# Fitting a nanobody to a bacterial four-helix bundle

A glutamate near the start of the target, a bacterial four-helix bundle protein, forms hydrogen bonds with the backbone of two loops of the starting nanobody. Hydrophobic side chains and polar helix surfaces make up the site around it.

Target sequence: MSVKEFEELEIWKLARELTNKIYHITSADAVFKDPGLKSQLRRASVSIMSNISEGFERDGKLEFIHFLSMAKGSCGEVRCQLYVALDNKYIKEQIINELIDNFRKLSSMISNLMKYLRNSNLKGIKYKKFN

Starting nanobody: EVQLVESGGGVVQPGRSLRLSCAASGFTFSFYSMHWVRQAPGKGLEWIGNIGALGSTNYNPSLKSLVTISRDDSTNTLYLQMNSLRAEDTAIYYCARGIPGLGLVLPRNEGMDSWGKGTLVTVSS

The two are predicted to dock like this:
Amino acid sequence: MSVKEFEELEIWKLARELTNKIYHITSADAVFKDPGLKSQLRRASVSIMSNISEGFERDGKLEFIHFLSMAKGSCGEVRCQLYVALDNKYIKEQIINELIDNFRKLSSMISNLMKYLRNSNLKGIKYKKFN
Amino acid sequence: EVQLVESGGGVVQPGRSLRLSCAASGFTFSFYSMHWVRQAPGKGLEWIGNIGALGSTNYNPSLKSLVTISRDDSTNTLYLQMNSLRAEDTAIYYCARGIPGLGLVLPRNEGMDSWGKGTLVTVSS
């Protein structure tokens, strides 16, 4: 069996899970009173998912690496914005720190996949052949 | 330096259970899918199954009812639980590191970039 759809990728599954958590915490009406930050957090987290998906669908090794790099950048955006939420005490510190750590983990998994893809002789074939 | 060290092999009687361990070092274990593969005497490599970084498992259909793969990211250890062992389960058992972030799936050693030296399991009365 091969990977046929981007939904099967662990980095995409984790990105989706973390995005759902971003939507949950930014719906905490009484304490998250910053619509601008809410919009930025949601957009940046969705962008992680979108870039992974688009890179996968373009069917090129270098193309996939490029979009993975953009997804990693969006992980950094979310982490930056979570520090703003932490400093303004919009959400409990423990919850924010867990999210920061989780986005750091996702970023590291993406980075390691990019390194693997760069160093493999025929690994462009592997992600294509996953279908 | 990536290192994978299997342990827990030995001689066991048919019908018994055995748990193998694989200690990982030199990389961030929690980011990688991990595989178990075995090689019986005089035969080729047979994929047993894997466990992804998120904990999902996939098994060789012919072995699915006999094995369970688990991982403990706090101790960087991969496990293989084997039940109702038979003589045909005699083999060298290897753990291998998979492709980061993919979690899947492809058999035949593709995408397994680091391997342990293996541990011998002999099922004998």

All structures and outcomes here are computed predictions, plausible but untested by experiment. Numbering is sequential along each chain, and residues belong to the binder unless marked as the target's. Each mutant is made from and compared with the working design, the best so far.

## The hydrophobic patch and the glutamate

Is binding impaired by Ser30 to Met, Phe31 to Asn and Leu102 to Phe? In the CDR1 loop, Ser30 grazes target Lys105, and Phe31 rests on target Lys105, Ser108 and Met109. In CDR3, Leu102 meets target Leu113.

Prediction: Not at all; modelled binding is enhanced, and this becomes the working design. Met30 lies against target Lys105, Asn31 hydrogen-bonds to target Ser108, and Phe102 reaches target Met1, Val3, Leu9 and Leu113. The ring may fill this hydrophobic patch better, though the mutations share the credit.

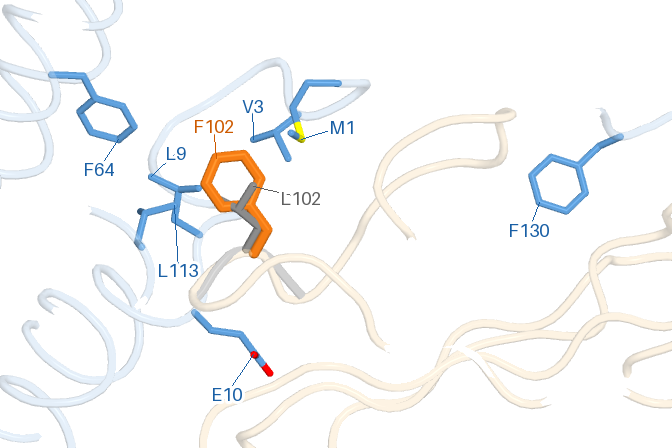
Leu102 to Phe, with the old side chain gray, the new one orange, and target residues including Val3, Leu9 and Leu113 blue. These views use one predicted model apiece and draw its polar contacts as dashes; the description keeps to bonds found in a majority of the models.

Are Gly52 to Arg and Ile99 to Val bad news for binding? Gly52, in CDR2, brushes target Glu10, while Ile99, in CDR3, leans on target Tyr116.

Prediction: Yes, expected binding suffers badly. No reliable pose emerges, so there are no new contacts to read. Arginine may be too bulky for the glycine's place.

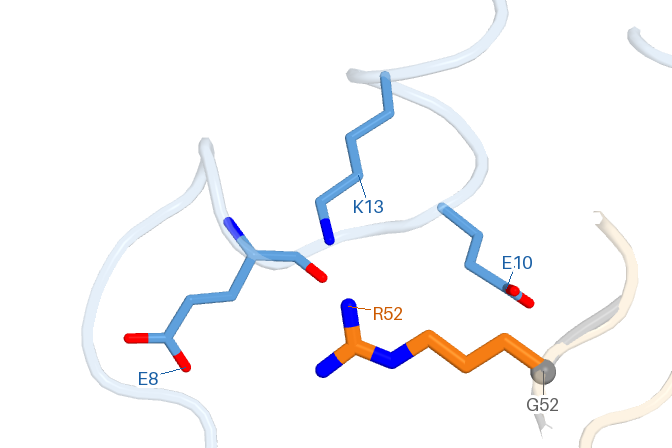
Gly52 to Arg, laid onto the earlier pose near target Glu8, Glu10 and Lys13.

Do Pro100 to Thr, Gly101 to Ala and Asn109 to Asp, all in CDR3, compromise binding? Pro100 sits against target Asn112, Leu113 and Tyr116, Gly101 pairs backbones with target Glu10, and Asn109 touches target Phe130.

Prediction: Yes, computed binding is severely compromised, and the nanobody's placement is uncertain. Proline and glycine favor unusual backbone shapes, so replacing them may distort the loop.

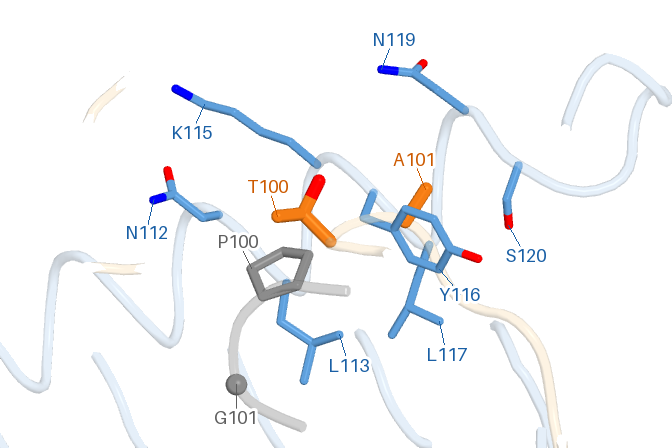
Pro100 to Thr and Gly101 to Ala, laid onto the earlier pose near target Asn112, Leu113 and Tyr116.

Is binding stronger or weaker with Gly52 to Ala and Asp113 to Glu? Gly52 lightly touches target Glu10, and CDR3's Asp113 just reaches target Tyr116.

Prediction: Much weaker in the model, with no dependable pose. Each mutation adds only one carbon, and the faint original contacts do not explain such a loss.

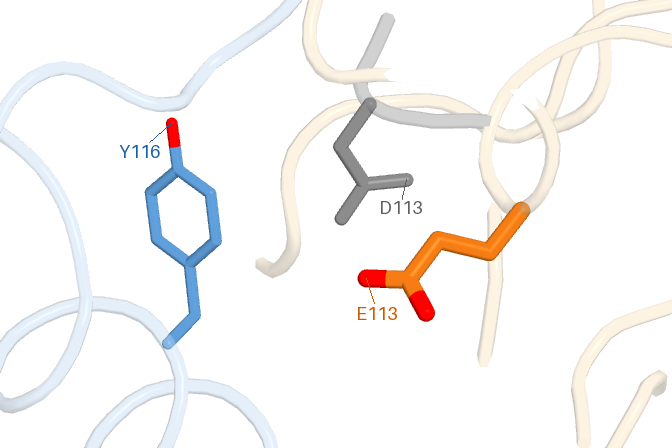
Asp113 to Glu, laid onto the earlier pose beside target Tyr116.

Is binding impaired by Ala53 to Tyr and Val105 to Phe? The backbone of Ala53, in CDR2, hydrogen-bonds to target Glu10, and Val105, in CDR3, skims target Ser2.

Prediction: Yes, modelled binding is greatly impaired. The complex has no trustworthy arrangement, perhaps because one or both rings crowd the interface.

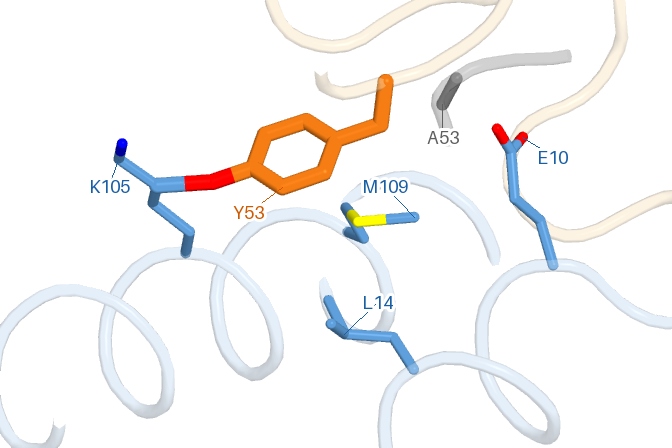
Ala53 to Tyr among target Glu10, Leu14, Lys105 and Met109.

## CDR3 and the target's chain ends

Are Ile99 to Leu, Phe102 to Met and Arg108 to Ser bad news? Ile99 contacts target Tyr116, Phe102 covers the hydrophobic patch, and Arg108 grazes target Phe130.

Prediction: Yes, computed binding suffers, and the pose is unresolved. Flexible methionine may cover the patch less well than a ring, but its effect is not isolated.

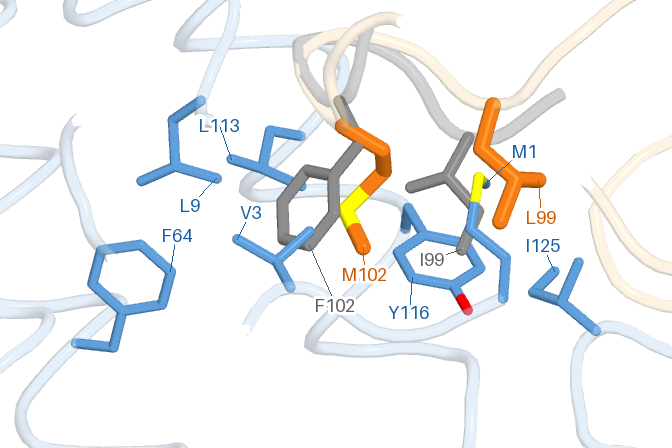
Phe102 to Met and Ile99 to Leu with target Val3, Leu9, Leu113 and Tyr116.

Do Phe102 to Leu, Val105 to Thr and Asp113 to Ala compromise binding? Phe102 lies on the patch, while the other two only brush target Ser2 and Tyr116, respectively.

Prediction: Yes, expected binding is compromised, with no clear placement. This again fits a preference for a ring at position 102, without proving it.

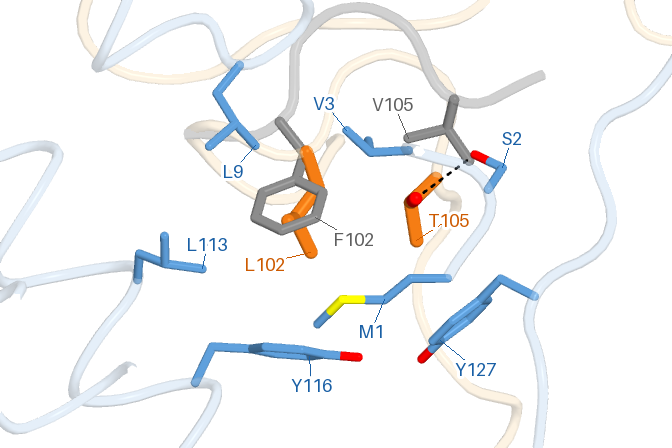
Phe102 to Leu and Val105 to Thr near target Ser2, Val3, Leu9 and Leu113.

Stronger or weaker with Tyr32 to Asn, Gly52 to His and Phe102 to Met? CDR1's Tyr32 rests on target Asn112, Gly52 borders target Glu10, and Phe102 occupies the patch.

Prediction: Far weaker, as modelled, and without a credible pose. Losing either ring could contribute, as could crowding at position 52.

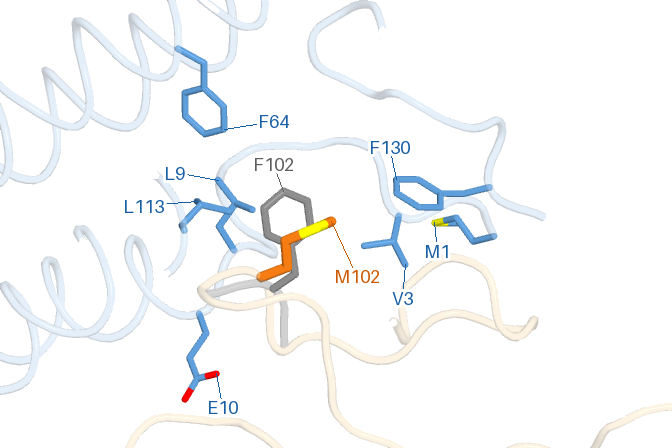
Phe102 to Met among target Met1, Val3, Leu9 and Leu113.

## The helix face and the rim

Is binding impaired by Met30 to Ser, Leu54 to Thr and Glu110 to Gly? Met30 touches target Lys105. CDR2's Leu54 lies against target Glu10 and Leu14, and CDR3's Glu110 hydrogen-bonds to the backbone of target Met1.

Prediction: Yes, computed binding is impaired. Ser30 gains a backbone hydrogen bond to target Lys105, and Thr54 keeps one to target Glu10. However, the leucine's packing disappears, as do the bonds to target Met1 and Ser108. These losses probably outweigh the new contacts.

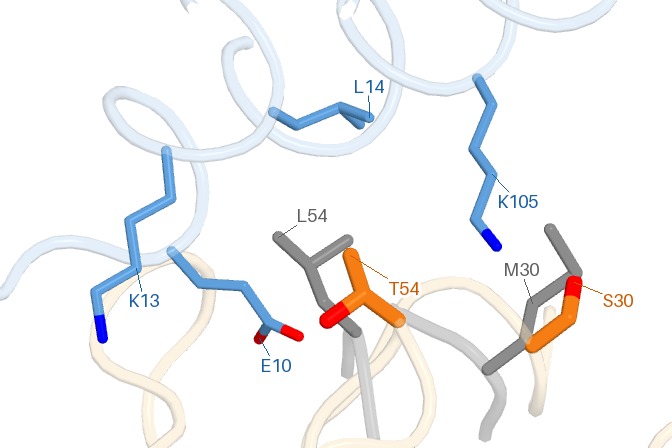
Leu54 to Thr and Met30 to Ser with target Glu10, Lys13, Leu14 and Lys105.

Are Ser56 to Phe and Asp113 to Gly bad news? Ser56, in CDR2, scarcely reaches target Glu10, and Asp113 grazes target Tyr116.

Prediction: Yes, expected binding suffers. Neither new residue holds a lasting contact, the pose shifts, and Leu54 stops packing against target Glu10. Glycine may loosen the base of CDR3.

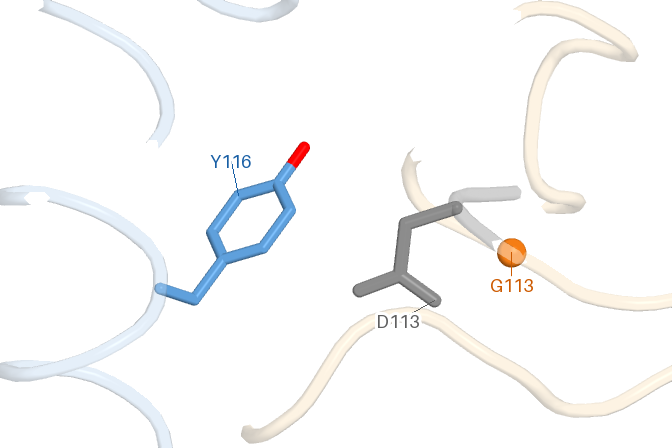
Asp113 to Gly beside target Tyr116.

Do Leu106 to Asp and Met112 to Phe, both in CDR3, compromise binding? Leu106 skims target Ser2, and Met112 leans on target Phe130.

Prediction: No, modelled binding is about the same, and the working design stays. Asp106 makes a backbone hydrogen bond to target Ser2, while Phe112 and Pro107 meet target Phe130. These rim contacts seem to add little.

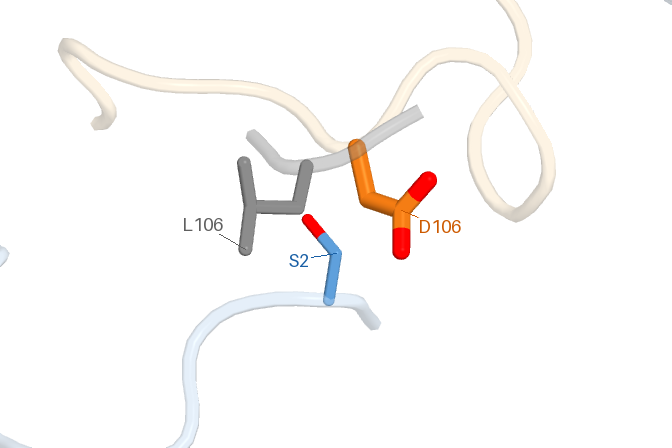
Leu106 to Asp beside target Ser2.

Stronger or weaker with Met30 to Asp and Ile99 to Val? The old side chains rest on target Lys105 and Tyr116, respectively.

Prediction: Stronger in the model, and both mutations carry forward. Each position keeps its partner, and Leu104 gains contact with target Val3 and Glu8. Aspartate's negative charge may suit the lysine. Since Val99 is tolerated here, Arg52 looks the likelier cause of their earlier joint loss.

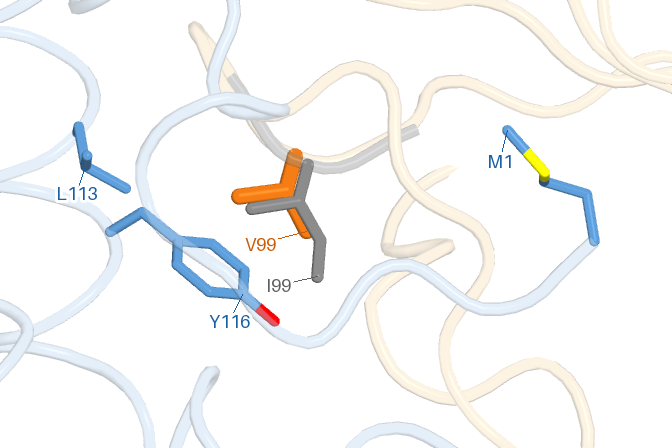
Ile99 to Val with target Met1, Leu113 and Tyr116.

## The CDR3 tip and neighboring loops

Is binding impaired by Gly52 to Arg and Leu104 to Ile? Gly52 brushes target Glu10, and Leu104 sits against target Val3 and Glu8.

Prediction: Yes, computed binding is heavily impaired, leaving no reliable pose. Arg, Ala and His at position 52 all accompany large losses, suggesting a need for glycine's size or flexibility, although none is tested alone.

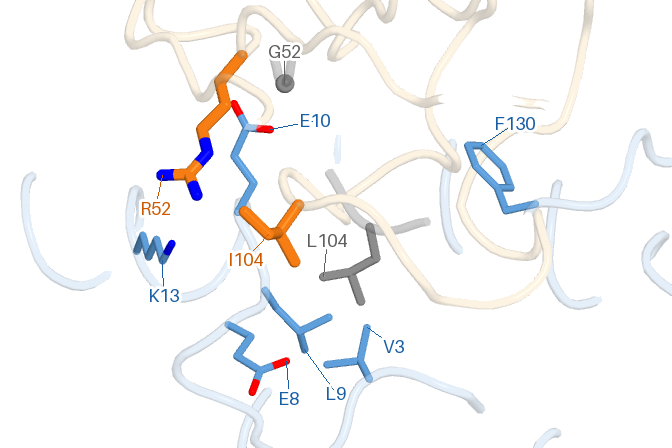
Leu104 to Ile and Gly52 to Arg near target Val3, Glu8 and Glu10.

Are Leu104 to Ile and Met112 to Asp bad news? Leu104 touches target Val3 and Glu8, while Met112 now has no consistent target partner.

Prediction: No, good news: expected binding rises, and this becomes the working design. Ile104 meets target Val3, Tyr127 and Lys129, while Asp112 has no lasting contact. The pose shifts, adding hydrogen bonds from Ser33 to target Glu10 and Ala53 to target Lys105, but losing those from Asn31 to target Ser108 and Leu54 to target Glu10. The gain may come from this reseating.

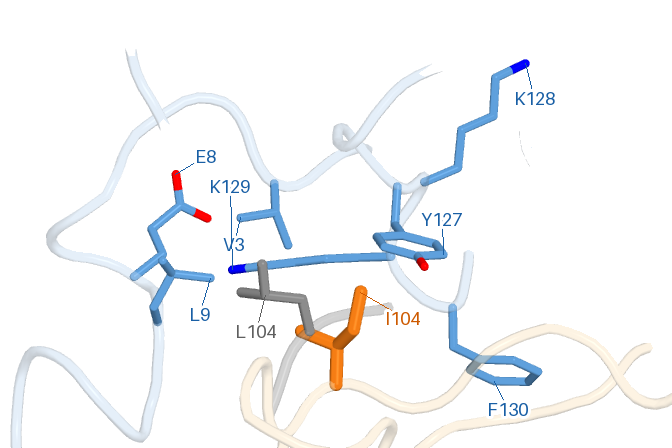
Leu104 to Ile among target Val3, Tyr127, Lys129 and Phe130.

Do Asp30 to Asn and Asn31 to Leu compromise binding? Asp30 now only grazes target Lys105, and Asn31 contacts target Met109.

Prediction: They don't; they strengthen modelled binding, and both are kept. Asn30 makes a backbone hydrogen bond to target Lys105, and Leu31 spreads over target Lys105, Ser108 and Met109, though Ser33 loses its bond. With Asn31's hydrogen bond already gone, a nonpolar side chain plausibly suits this surface better.

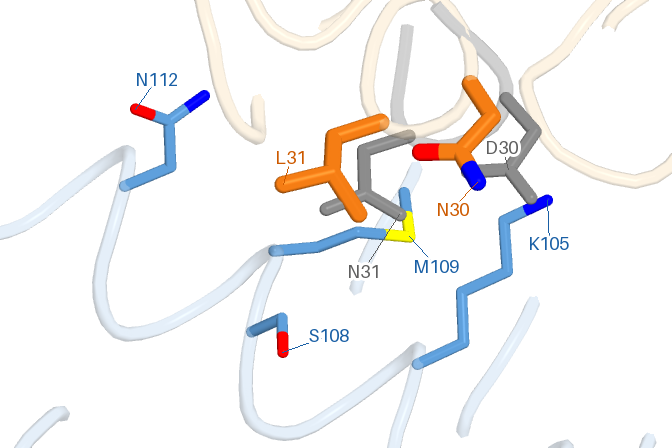
Asn31 to Leu and Asp30 to Asn against target Lys105, Ser108 and Met109.

Stronger or weaker with Leu106 to Pro and Pro107 to Leu? Leu106 lightly touches target Tyr116 and Lys128, and Pro107 has no regular partner.

Prediction: Neither; computed binding is about equal, and the swap is not kept. Leu107 reaches target Lys128, but Val105 loses its backbone pairing with target Phe130. The two effects may cancel.

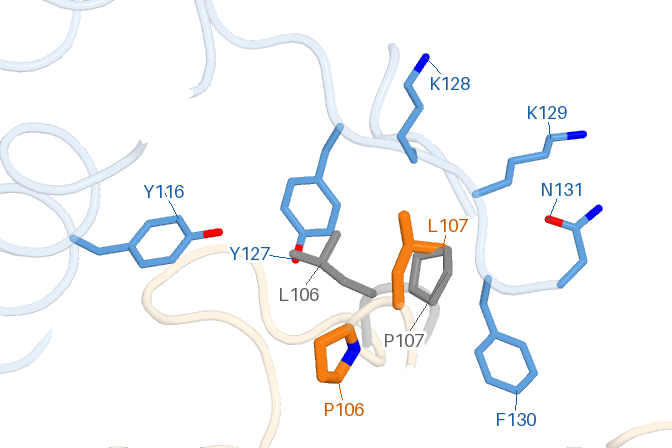
Pro107 to Leu and Leu106 to Pro near target Tyr127, Lys128 and Phe130.

Is binding impaired by Phe102 to Asp and Leu106 to Val? Phe102 nestles among target Val3, Leu9, Phe64 and Leu113, while Leu106 skims target Tyr116 and Lys128.

Prediction: Yes, expected binding is sharply impaired. Asp102 forms a salt bridge with target Lys4 and keeps the backbone bond to target Glu10, but of the patch it touches only target Leu9. Val106 lacks a stable contact, and framework residues Val37 and Leu45 lose target Phe130. A salt bridge probably cannot repay the lost hydrophobic packing.

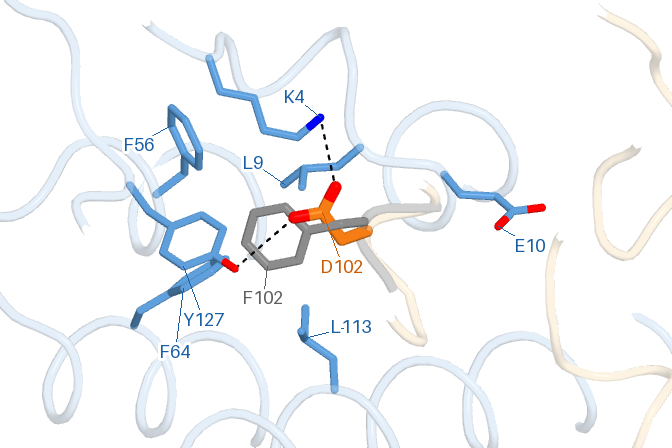
Phe102 to Asp with target Lys4, Leu9, Phe64 and Leu113.

## The whole interface

The best design is predicted to bind far better than the start. It carries Ser30 to Asn, Phe31 to Leu, Ile99 to Val, Leu102 to Phe, Leu104 to Ile and Met112 to Asp.

Final sequence: EVQLVESGGGVVQPGRSLRLSCAASGFTFNLYSMHWVRQAPGKGLEWIGNIGALGSTNYNPSLKSLVTISRDDSTNTLYLQMNSLRAEDTAIYYCARGVPGFGIVLPRNEGDDSWGKGTLVTVSS

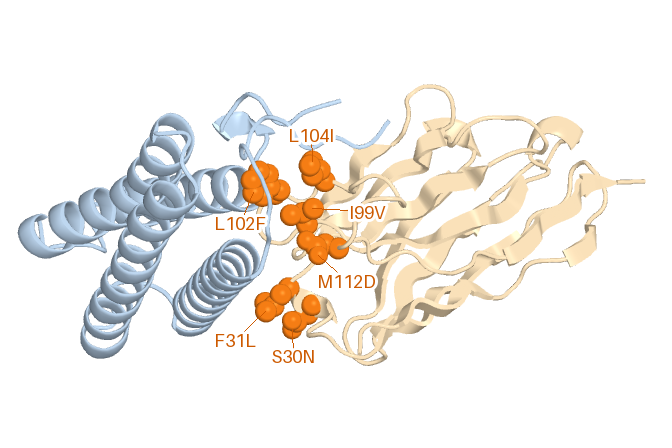
The final complex, with the target pale blue, the binder pale orange, and side chains that differ from the start as orange spheres.

What does this target want? The predictions favor an aromatic ring at position 102 against target Val3, Leu9, Phe64 and Leu113. Around it they favor compact nonpolar side chains: Leu31 on target Met109, Leu54 on target Leu14, Val99 and Pro100 on target Tyr116, and Ile104 on target Val3.

The modelled hydrogen bonds come mostly from the binder's backbone. Ala53, Gly101 and Phe102 hold target Glu10, Asn30 holds target Lys105, and Val105 holds target Phe130, which also rests on the hydrophobic framework. Tyr32 adds a bond to target Asn112.

Because the mutations come in groups, preferences at single positions remain inferences. With that caution, the predictions favor keeping Gly52, Pro100 and Gly101, and avoiding bulky rings at positions 53 and 105 or a negative charge at 102.